Antibody Fv designs against a Rhodocyclales DUF2789 protein

The starting design was an antibody Fv for which modelling found no reliable placement on its target, a DUF2789 domain-containing protein from Rhodocyclales. All structures and binding outcomes here were computed, and none was measured.

Target sequence: MEAQTHSMASLFAQLGLPATPADIDNFIAERRHLCQGITICDAPFWTEMQRRFLKEGIILDADWTGVIDQLNARLSG

Starting design: VH: EVKLVESGGDLVKPGGSLKLSCAASGFTDEFFPASWVRQTPDKRLEWVATILFSTGRIYYPDSVKGRFTISRDNAKNTLYLQMSSLKSEDTAMYYCARHDLDALSGFEYWGQGTTVTVSS VL: DIELTQSPSSLTVTAGEKVTMSCKSSQSLYRLFMKRDMATWYQQKPGQPPKLLIYWASKRASGVPDRFTGSGSGRDFTLTISSVQAEDLAVYYCQNTVSSPLTFGAGTKLELK

Predicted structure:
């Protein structure tokens, strides 16, 4: 029984980032060139707190794993 | 010098309650996820609880869910495990452990453990 | 839940011998985002807590001697000790570090003759 799943907007809000669809598109467009060939967790534009959140989500928090994978795909594309 | 020290282990009867503590020292960074892992008498290792740093979310396996509560006091640099409705299957050495998030590896730091025995 | 099956349950060897032990997972431990197999090995010497030995299937933790080699992918992982030393007497555990619950194998006990 899945009542609610995490979304890209809720991920951005959790990271303390503007979370409208346009904000998300702009974030990705401005930073995609920095993510070629690296994992999302290693990208240079995260604060330390954001990096820790992403690392925790990949390993420990299944609720965020799928959304974080989606973000990685969009940043790497 | 990084150190994790567990305390509070004891002999208790089934149905009883016990609170474990894990004092951390020597860490220069207060922002880390924290876990409890137990080792039963047959030497099996079982993950028991994790509290995440970034969100404060808490995870338990089904074997302890609803009976155990992990918590932390960041001002005291202390992790707790409140155990209730204890069963003989909960008899184990209880370790606190810390992930190495820089390497995304696993439990890099462990305490010495504290023993919980549940018997009638 | 991911089940990890370690074999053999124990080994008895002479110092200097090569040993190999297996960890088989019920599900793949490969994480596409990490481009890594998220299998972890611990060494537990008598009277001590576990110590991180190998992560990402094959990466040695800091201070781990070269004689320890992790290998494998997907569901099948191997820990090899190329020349066993007296101080390697321990139980070796594998662990799933790909998803919660973070399950462990039952361990392989290494003994010296």
């Amino acid at each position: 029984m899945e009542a609610q799943t995490h979304s890209m907007a809720s991920l951005f809000a959790q990271l303390g980032l503007p979370a409208t669809p346009a904000d998300i598109d702009n974030f990705i467009a401005e930073r995609r060139h920095l993510c070629q060939g690296i994992t999302i967790c290693d990208a240079p534009f995260w604060t330390e707190m954001q990096r820790r959140f992403l690392k925790e989500g990949i390993i420990l928090d299944a609720d965020w794993t799928g959304v974080i994978d989606q973000l990685n795909a969009r940043l790497s594309g | 010098e990084v150190k994790l020290v567990e305390s509070g282990g004891d002999l208790v009867k089934p149905g009883g309650s016990l609170k474990l503590s894990c004092a951390a020292s020597g860490f220069t960074d207060e922002f880390f996820p924290a876990s409890w892992v137990r080792q039963t008498p047959d030497k099996r290792l079982e993950w028991v609880a994790t509290i995440l740093f970034s969100t404060g979310r808490i995870y338990y396996p089904d074997s302890v869910k609803g009976r155990f509560t992990i918590s932390r006091d960041n001002a005291k640099n202390t992790l707790y495990l409140q155990m209730s409705s204890l069963k003989s299957e909960d008899t184990a050495m209880y370790y606190c452990a810390r992930h190495d998030l820089d390497a995304l590896s696993g439990f890099e730091y462990w305490g010495q453990g504290t023993t919980v025995t549940v018997s009638s | 839940d991911i089940e990890l099956t370690q074999s053999p349950s124990s080994l008895t060897v002479t110092a200097g011998e090569k040993v190999t032990m297996s960890c088989k997972s019920s599900q793949s431990l490969y994480r596409l985002f990490m481009k890594r197999d998220m299998a972890t090995w611990y060494q537990q010497k008598p009277g001590q807590p576990p110590k991180l030995l190998i992560y990402w299937a094959s990466k040695r933790a800091s201070g781990v001697p070269d004689r320890f080699t992790g290998s494998g992918s997907g569901r099948d992982f191997t820990l090899t000790i190329s020349s066993v030393q007296a101080e390697d007497l321990a139980v070796y555990y594998c662990q799933n570090t790909v998803s919660s619950p973070l399950t462990f194998g039952a361990g392989t006990k290494l003994e010296l003759k």

Residues are numbered sequentially along each chain. Each variant was compared with its parent, the best design up to that point.

The first variant combined heavy-chain Phe53Ala and Thr55Gly in CDR-H2 with light-chain Phe33His in CDR-L1, and was predicted to perform worse than the parent. Neither design had a dependable pose, so contacts could not explain the drop.

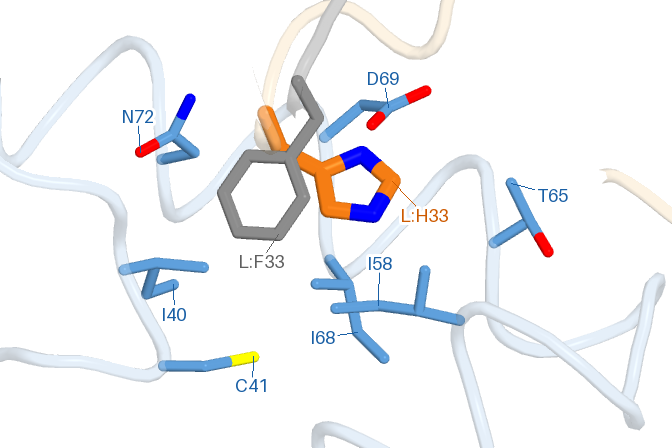
Light-chain Phe33His with target Ile58, Asp69 and Asn72, showing the old side chain in gray, the new one in orange and target residues in blue. Only one of the repeated predictions is pictured each time, with dashes for its possible hydrogen bonds; the text goes by what most predictions agree on, which may be fewer bonds.

With heavy-chain Leu52Pro and Tyr59Lys (CDR-H2) and light-chain Phe33Leu applied, predicted binding was maintained. A pose did emerge, with light-chain Leu33 against target Ile58, Ile68, Asp69 and Asn72. Heavy-chain Pro52 only grazed target Glu56, and heavy-chain Lys59 brushed target Leu60 to Ala62. The starting design stayed the parent.

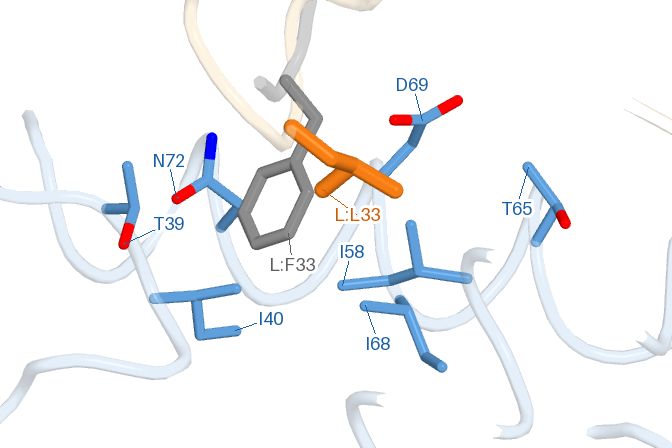
Light-chain Phe33Leu with target Ile58, Ile68, Asp69 and Asn72.

Heavy-chain Thr55Gly and Leu101Pro (CDR-H3), together with light-chain Ser99Lys (CDR-L3), gave a predicted loss of affinity. Glycine loosens a loop and proline constrains it, but without a settled pose the cause remained unknown.

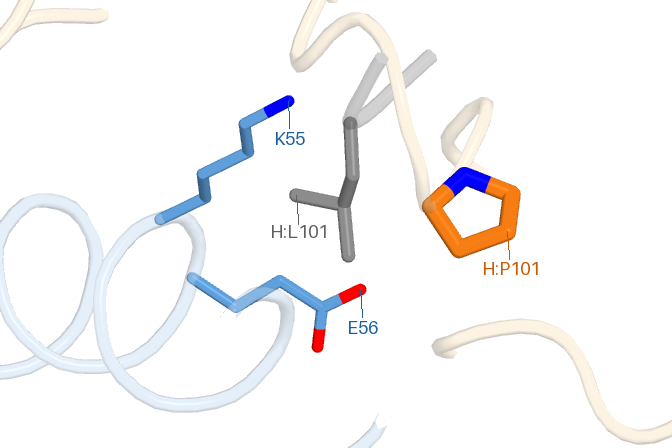
Heavy-chain Leu101Pro with target Lys55 and Glu56.

After heavy-chain Ser54Arg (CDR-H2) and light-chain Ser100Trp (CDR-L3), modelled binding moved downward. Both changes put a bulky side chain in place of a small one, and the Fv still had no clear placement.

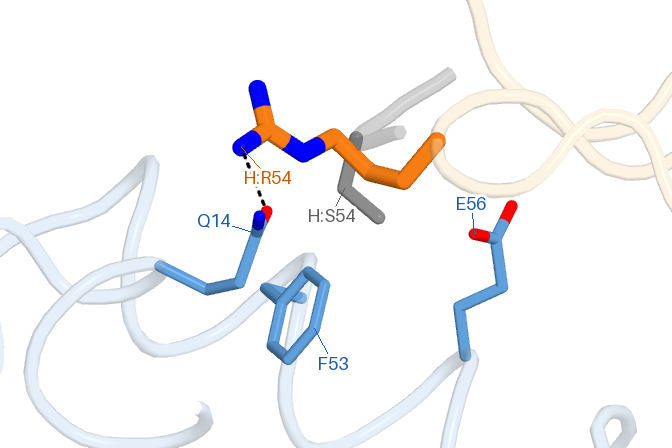
Heavy-chain Ser54Arg with target Gln14, Phe53 and Glu56.

Light-chain Phe33Ile and Leu102Trp (CDR-L3) left expected binding flat. Light-chain Ile33 rested on target Ile58, Ile68 and Asp69, and light-chain Trp102 on target Leu60. An aliphatic residue at position 33 had again accompanied a defined pose without a gain, and the parent was kept.

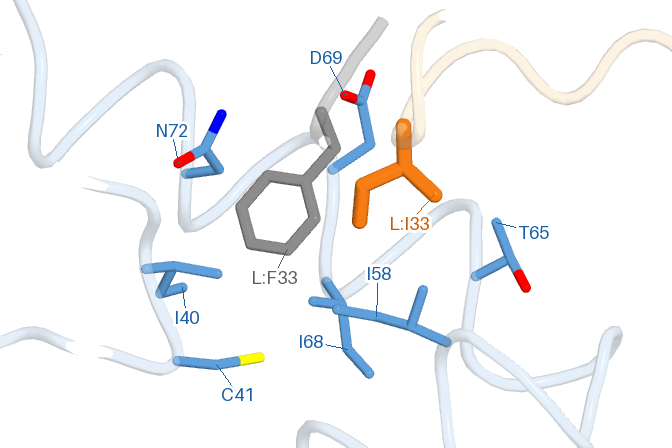
Light-chain Phe33Ile with target Ile58, Ile68 and Asp69.

The variant with heavy-chain Phe31Asp and Pro33Ser (CDR-H1) and light-chain Val98Ala (CDR-L3) was predicted to perform on a par with the parent. It offered no trustworthy contacts and was not carried forward.

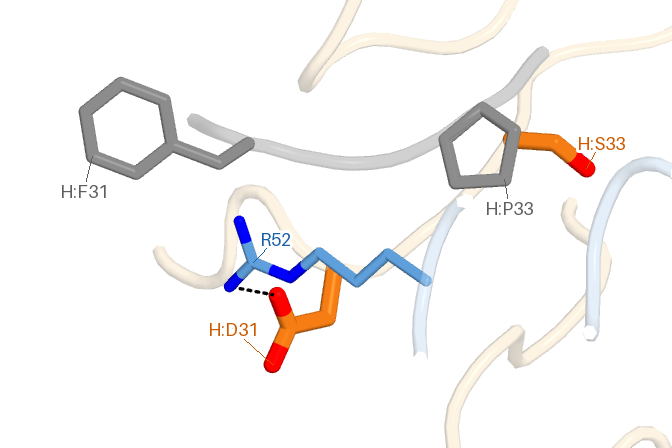
Heavy-chain Phe31Asp and Pro33Ser with target Arg52, the old binder laid onto the new pose.

With heavy-chain Phe53Lys and light-chain Phe33Thr and Val98Ala applied, predicted binding was greatly enhanced, and this variant became the parent. Light-chain Thr33 lay against target Ile58 and Asn72 and hydrogen-bonded to target Asp69. Threonine offers a methyl group and a hydroxyl, which plausibly suited this partly oily, partly acidic patch better than leucine or isoleucine had. Heavy-chain Lys53 leaned on target Arg52 while its backbone hydrogen-bonded to target Glu56, and light-chain Ala98 lightly touched target Ile58 and Ile59. No change was tested alone, so the credit could not be divided.

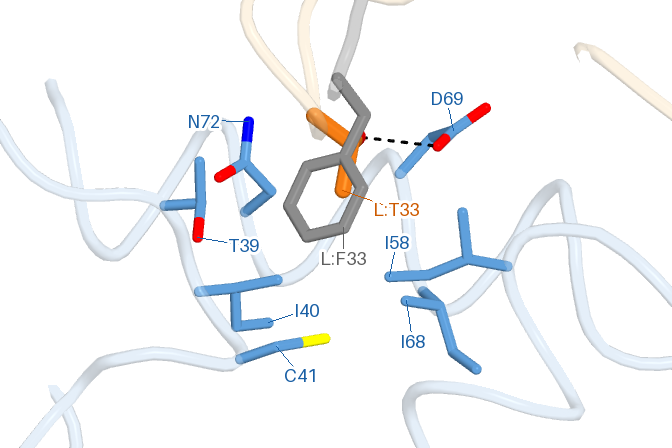
Light-chain Phe33Thr with target Ile40, Ile58, Asp69 and Asn72.

Heavy-chain Leu101Lys and Asp102Glu, both in CDR-H3, brought a large predicted loss of affinity, and the pose became uncertain. In the parent, heavy-chain Leu101 had covered target Arg52, Lys55 and Glu56, and the backbone at both changed positions had hydrogen-bonded to target Lys55. A new positive charge beside that arginine and lysine may have been repelled.

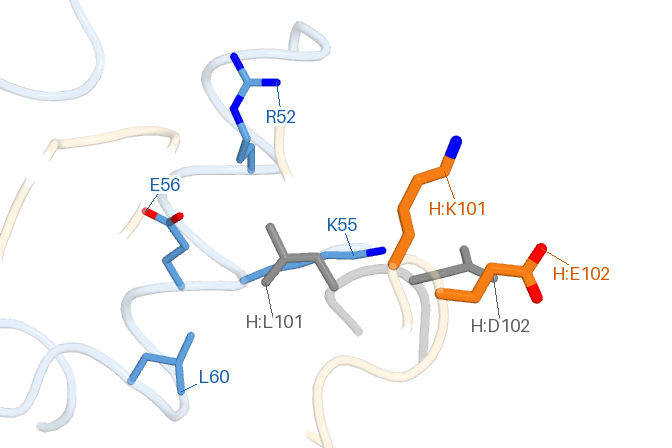
Heavy-chain Leu101Lys and Asp102Glu with target Arg52, Lys55 and Glu56, the variant laid onto the earlier design's pose.

After heavy-chain Arg57Asn (CDR-H2) and light-chain Lys35Arg (CDR-L1), modelled binding moved upward, giving a new parent. Heavy-chain Arg57 had formed salt bridges with Asp61 and Asp63 in a target loop, and the shorter, neutral asparagine hydrogen-bonded to both instead. Light-chain Arg35 kept the lysine's hydrogen bond to the backbone of target Ile38 and added packing against target Gly37 and Ile38.

Elsewhere, heavy-chain Thr55 gained a hydrogen bond to target Asp61, heavy-chain Tyr59 settled on target Ala62, and heavy-chain Asp102 formed a salt bridge with target Lys55. Heavy-chain Ser54 lost a hydrogen bond to target Glu56. A closer overall fit may have outweighed the charge pairing given up.

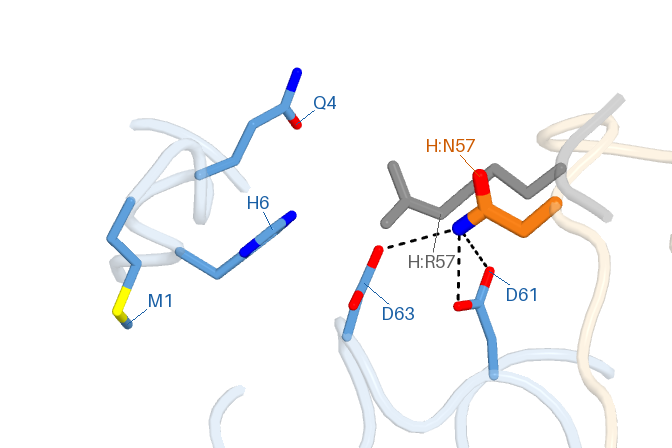
Heavy-chain Arg57Asn with target Asp61 and Asp63.

Heavy-chain Ser105Leu (CDR-H3) and light-chain Lys59Thr (CDR-L2) took expected binding down. Neither position touched the target consistently before or after, yet light-chain Ser100 lost its hydrogen bond to the backbone of target Ile59. The effect was presumably indirect, perhaps through loop shape.

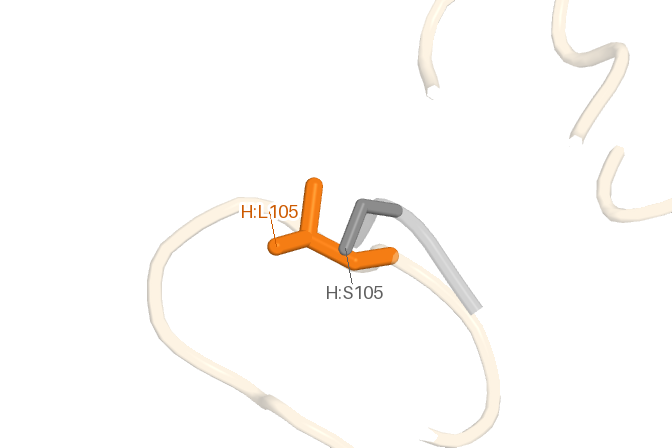
Heavy-chain Ser105Leu, with no target residue close enough to be drawn.

The variant with heavy-chain Leu104Pro (CDR-H3) and light-chain Thr33His was predicted to perform far worse than the parent, and no reliable pose remained. Heavy-chain Leu104 had packed against Lys55, Ile58 and Ile59 on a helical stretch of the target, a reach that proline lacks. Histidine also replaced the light-chain threonine bonded to target Asp69 with a bulkier ring. Either change could have dislodged the Fv.

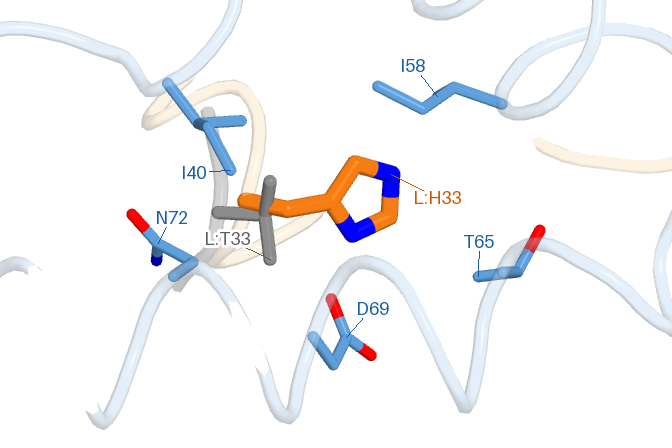
Light-chain Thr33His with target Ile58, Asp69 and Asn72.

With heavy-chain Phe31Asp, Ser54Leu and Ser105Leu applied, predicted binding was sharply reduced. Heavy-chain Ser54 had sat on target Phe53 with its backbone bonded to target Glu56, whereas leucine lay against target Met49 and Arg52. Heavy-chain Asp31 newly reached target Arg52, heavy-chain Leu105 stayed out of contact, and light-chain Thr33 gained some packing. However, heavy-chain Leu52 and Thr55 lost hold of target Asp61, and heavy-chain Lys53 lost its backbone bond to target Glu56. The larger residue at 54 may have pushed CDR-H2 out of place.

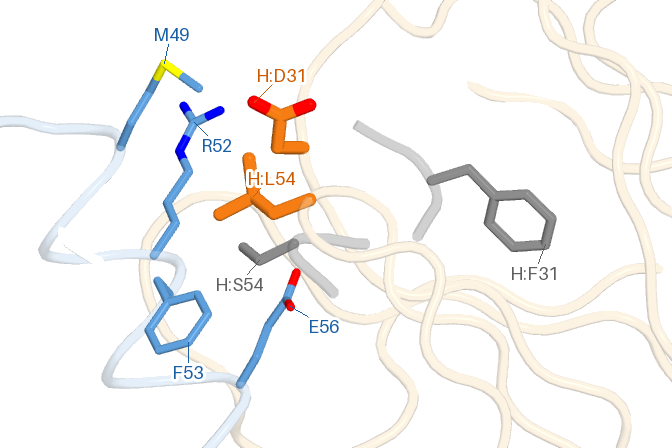
Heavy-chain Ser54Leu and Phe31Asp with target Met49, Arg52, Phe53 and Glu56.

Heavy-chain Ser54Leu and light-chain Ser99Lys gave a large predicted loss of affinity. This time the leucine kept the backbone bond to target Glu56 and packed against target Arg52, Phe53 and Glu56, while the lysine merely brushed target Ile59, as serine had. Hydrogen bonds were lost from the heavy-chain Leu101 backbone to target Lys55 and from light-chain Ser100 to the target Ile59 backbone. Added bulk at heavy-chain 54 again seemed to disturb other anchors, although it was never isolated.

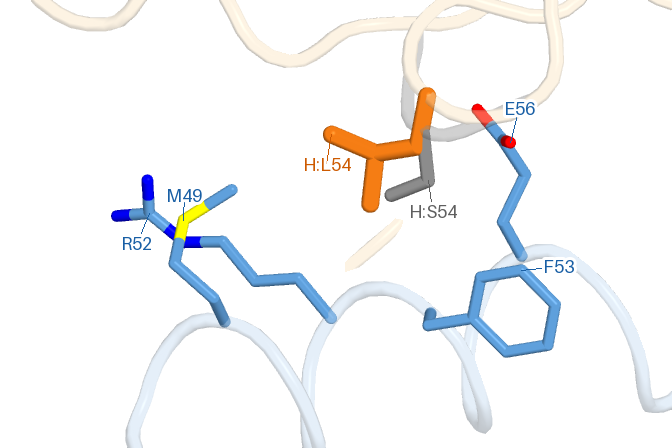
Heavy-chain Ser54Leu with target Arg52, Phe53 and Glu56.

After heavy-chain Glu30Lys, Pro33Asn and Leu52Arg, modelled binding moved steeply downward, and the placement became unreliable. Heavy-chain Glu30 had only grazed target Arg52, but heavy-chain Pro33 and Leu52 had both packed against target Glu56 and Leu60, with Leu52 also reaching target Asp61. Polar replacements probably made a poor cover for the target's leucine, despite the acidic residues nearby.

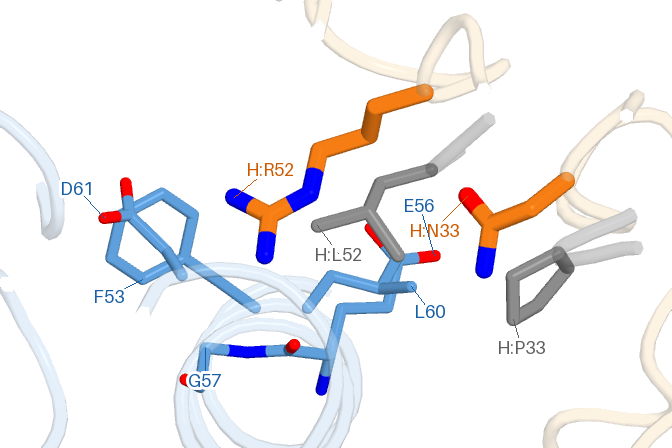
Heavy-chain Leu52Arg and Pro33Asn with target Glu56, Leu60 and Asp61.

Light-chain Thr97Asn and Ser100Thr, both in CDR-L3, took expected binding up, and this variant became the parent. Position 97 only skimmed target Ile59 with either residue. Position 100 traded its hydrogen bond to the target Ile59 backbone for packing against target Leu60, plausibly through threonine's extra methyl group. The gain came despite loss of the salt bridge between heavy-chain Asp102 and target Lys55.

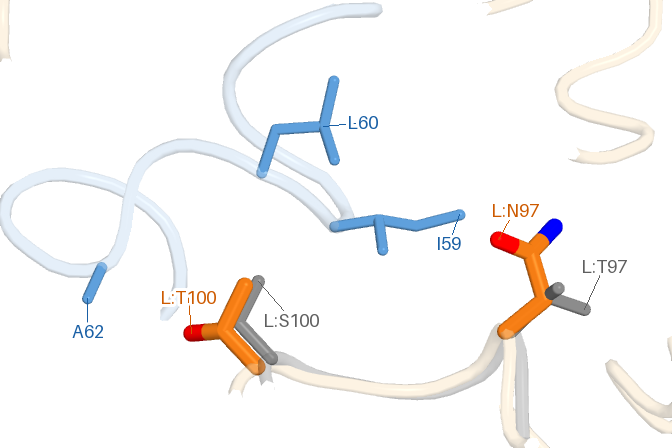
Light-chain Ser100Thr and Thr97Asn with target Ile59, Leu60 and Ala62.

The variant with heavy-chain Ser105Leu and light-chain Thr100Ala was predicted to perform far worse than the parent. The alanine still touched target Leu60 and formed a backbone-to-backbone hydrogen bond with target Ile59. Heavy-chain Asp29 gained a salt bridge with target Arg52, and light-chain Arg35 reached target Thr39. Against this, heavy-chain Leu101 no longer packed against target Lys55, and light-chain Thr33 lost its bond to target Asp69. Heavy-chain Leu105 again made no steady contact, but every variant carrying it had declined, suggesting an indirect cost.

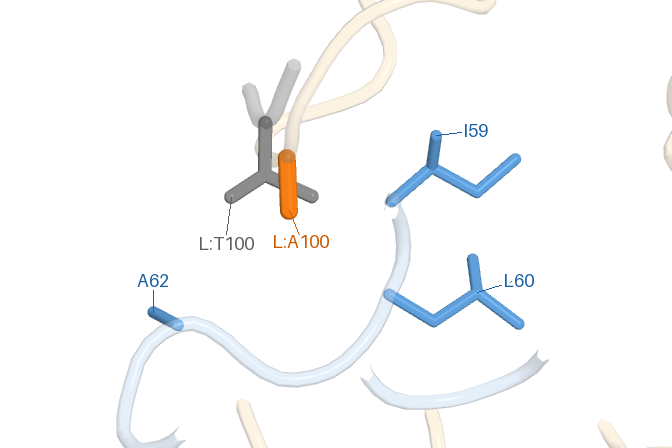
Light-chain Thr100Ala with target Ile59, Leu60 and Ala62.

The best design carried heavy-chain Phe53Lys and Arg57Asn with light-chain Phe33Thr, Lys35Arg, Thr97Asn, Val98Ala and Ser100Thr. It had a confidently modelled interface and was predicted to bind far better than the starting design.

Final design: VH: EVKLVESGGDLVKPGGSLKLSCAASGFTDEFFPASWVRQTPDKRLEWVATILKSTGNIYYPDSVKGRFTISRDNAKNTLYLQMSSLKSEDTAMYYCARHDLDALSGFEYWGQGTTVTVSS VL: DIELTQSPSSLTVTAGEKVTMSCKSSQSLYRLTMRRDMATWYQQKPGQPPKLLIYWASKRASGVPDRFTGSGSGRDFTLTISSVQAEDLAVYYCQNNASTPLTFGAGTKLELK

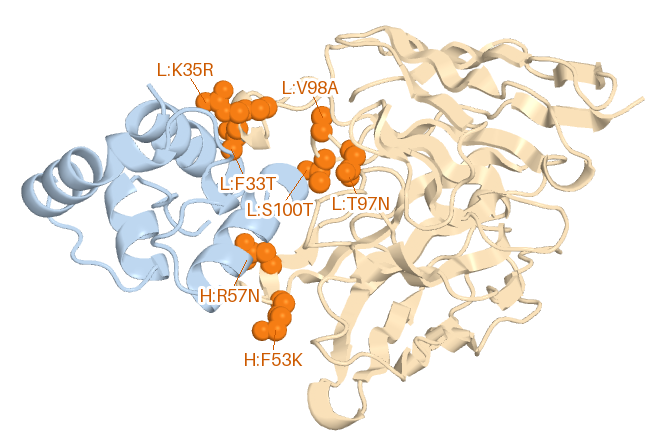
The whole final complex, with the target in pale blue, the binder in pale orange and side chains that differ from the start as orange spheres.

The predictions favored nonpolar cover for the target's helical stretch from Lys55 to Leu60. Heavy-chain Pro33, Leu52, Leu101 and Leu104 supplied much of it, with heavy-chain His99 and light-chain Thr100 adding packing on target Leu60 and light-chain Met34 on target Ile58. Backbone hydrogen bonds tied heavy-chain Lys53 and Ser54 to target Glu56, and heavy-chain Leu101 and Asp102 to target Lys55.

Around this core, the predictions favored polar partners. Neutral hydrogen-bond donors at heavy-chain Thr55, Asn57 and Tyr59 met the target's acidic Asp61 to Asp63 loop. Light-chain Arg31 formed a salt bridge with target Asp69, the small light-chain Thr33 hydrogen-bonded to it, and light-chain Arg35 held the backbone of target Ile38.

Since changes always came in groups, the warnings are inferences. The predictions disfavored bulk at heavy-chain 54 and 105, positive charge at heavy-chain 52 and 101, proline at heavy-chain 101 and 104, and an aromatic ring at light-chain 33. Added contacts generally did not help when they came at the cost of the anchors on target Lys55, Glu56, Asp61 or Asp69.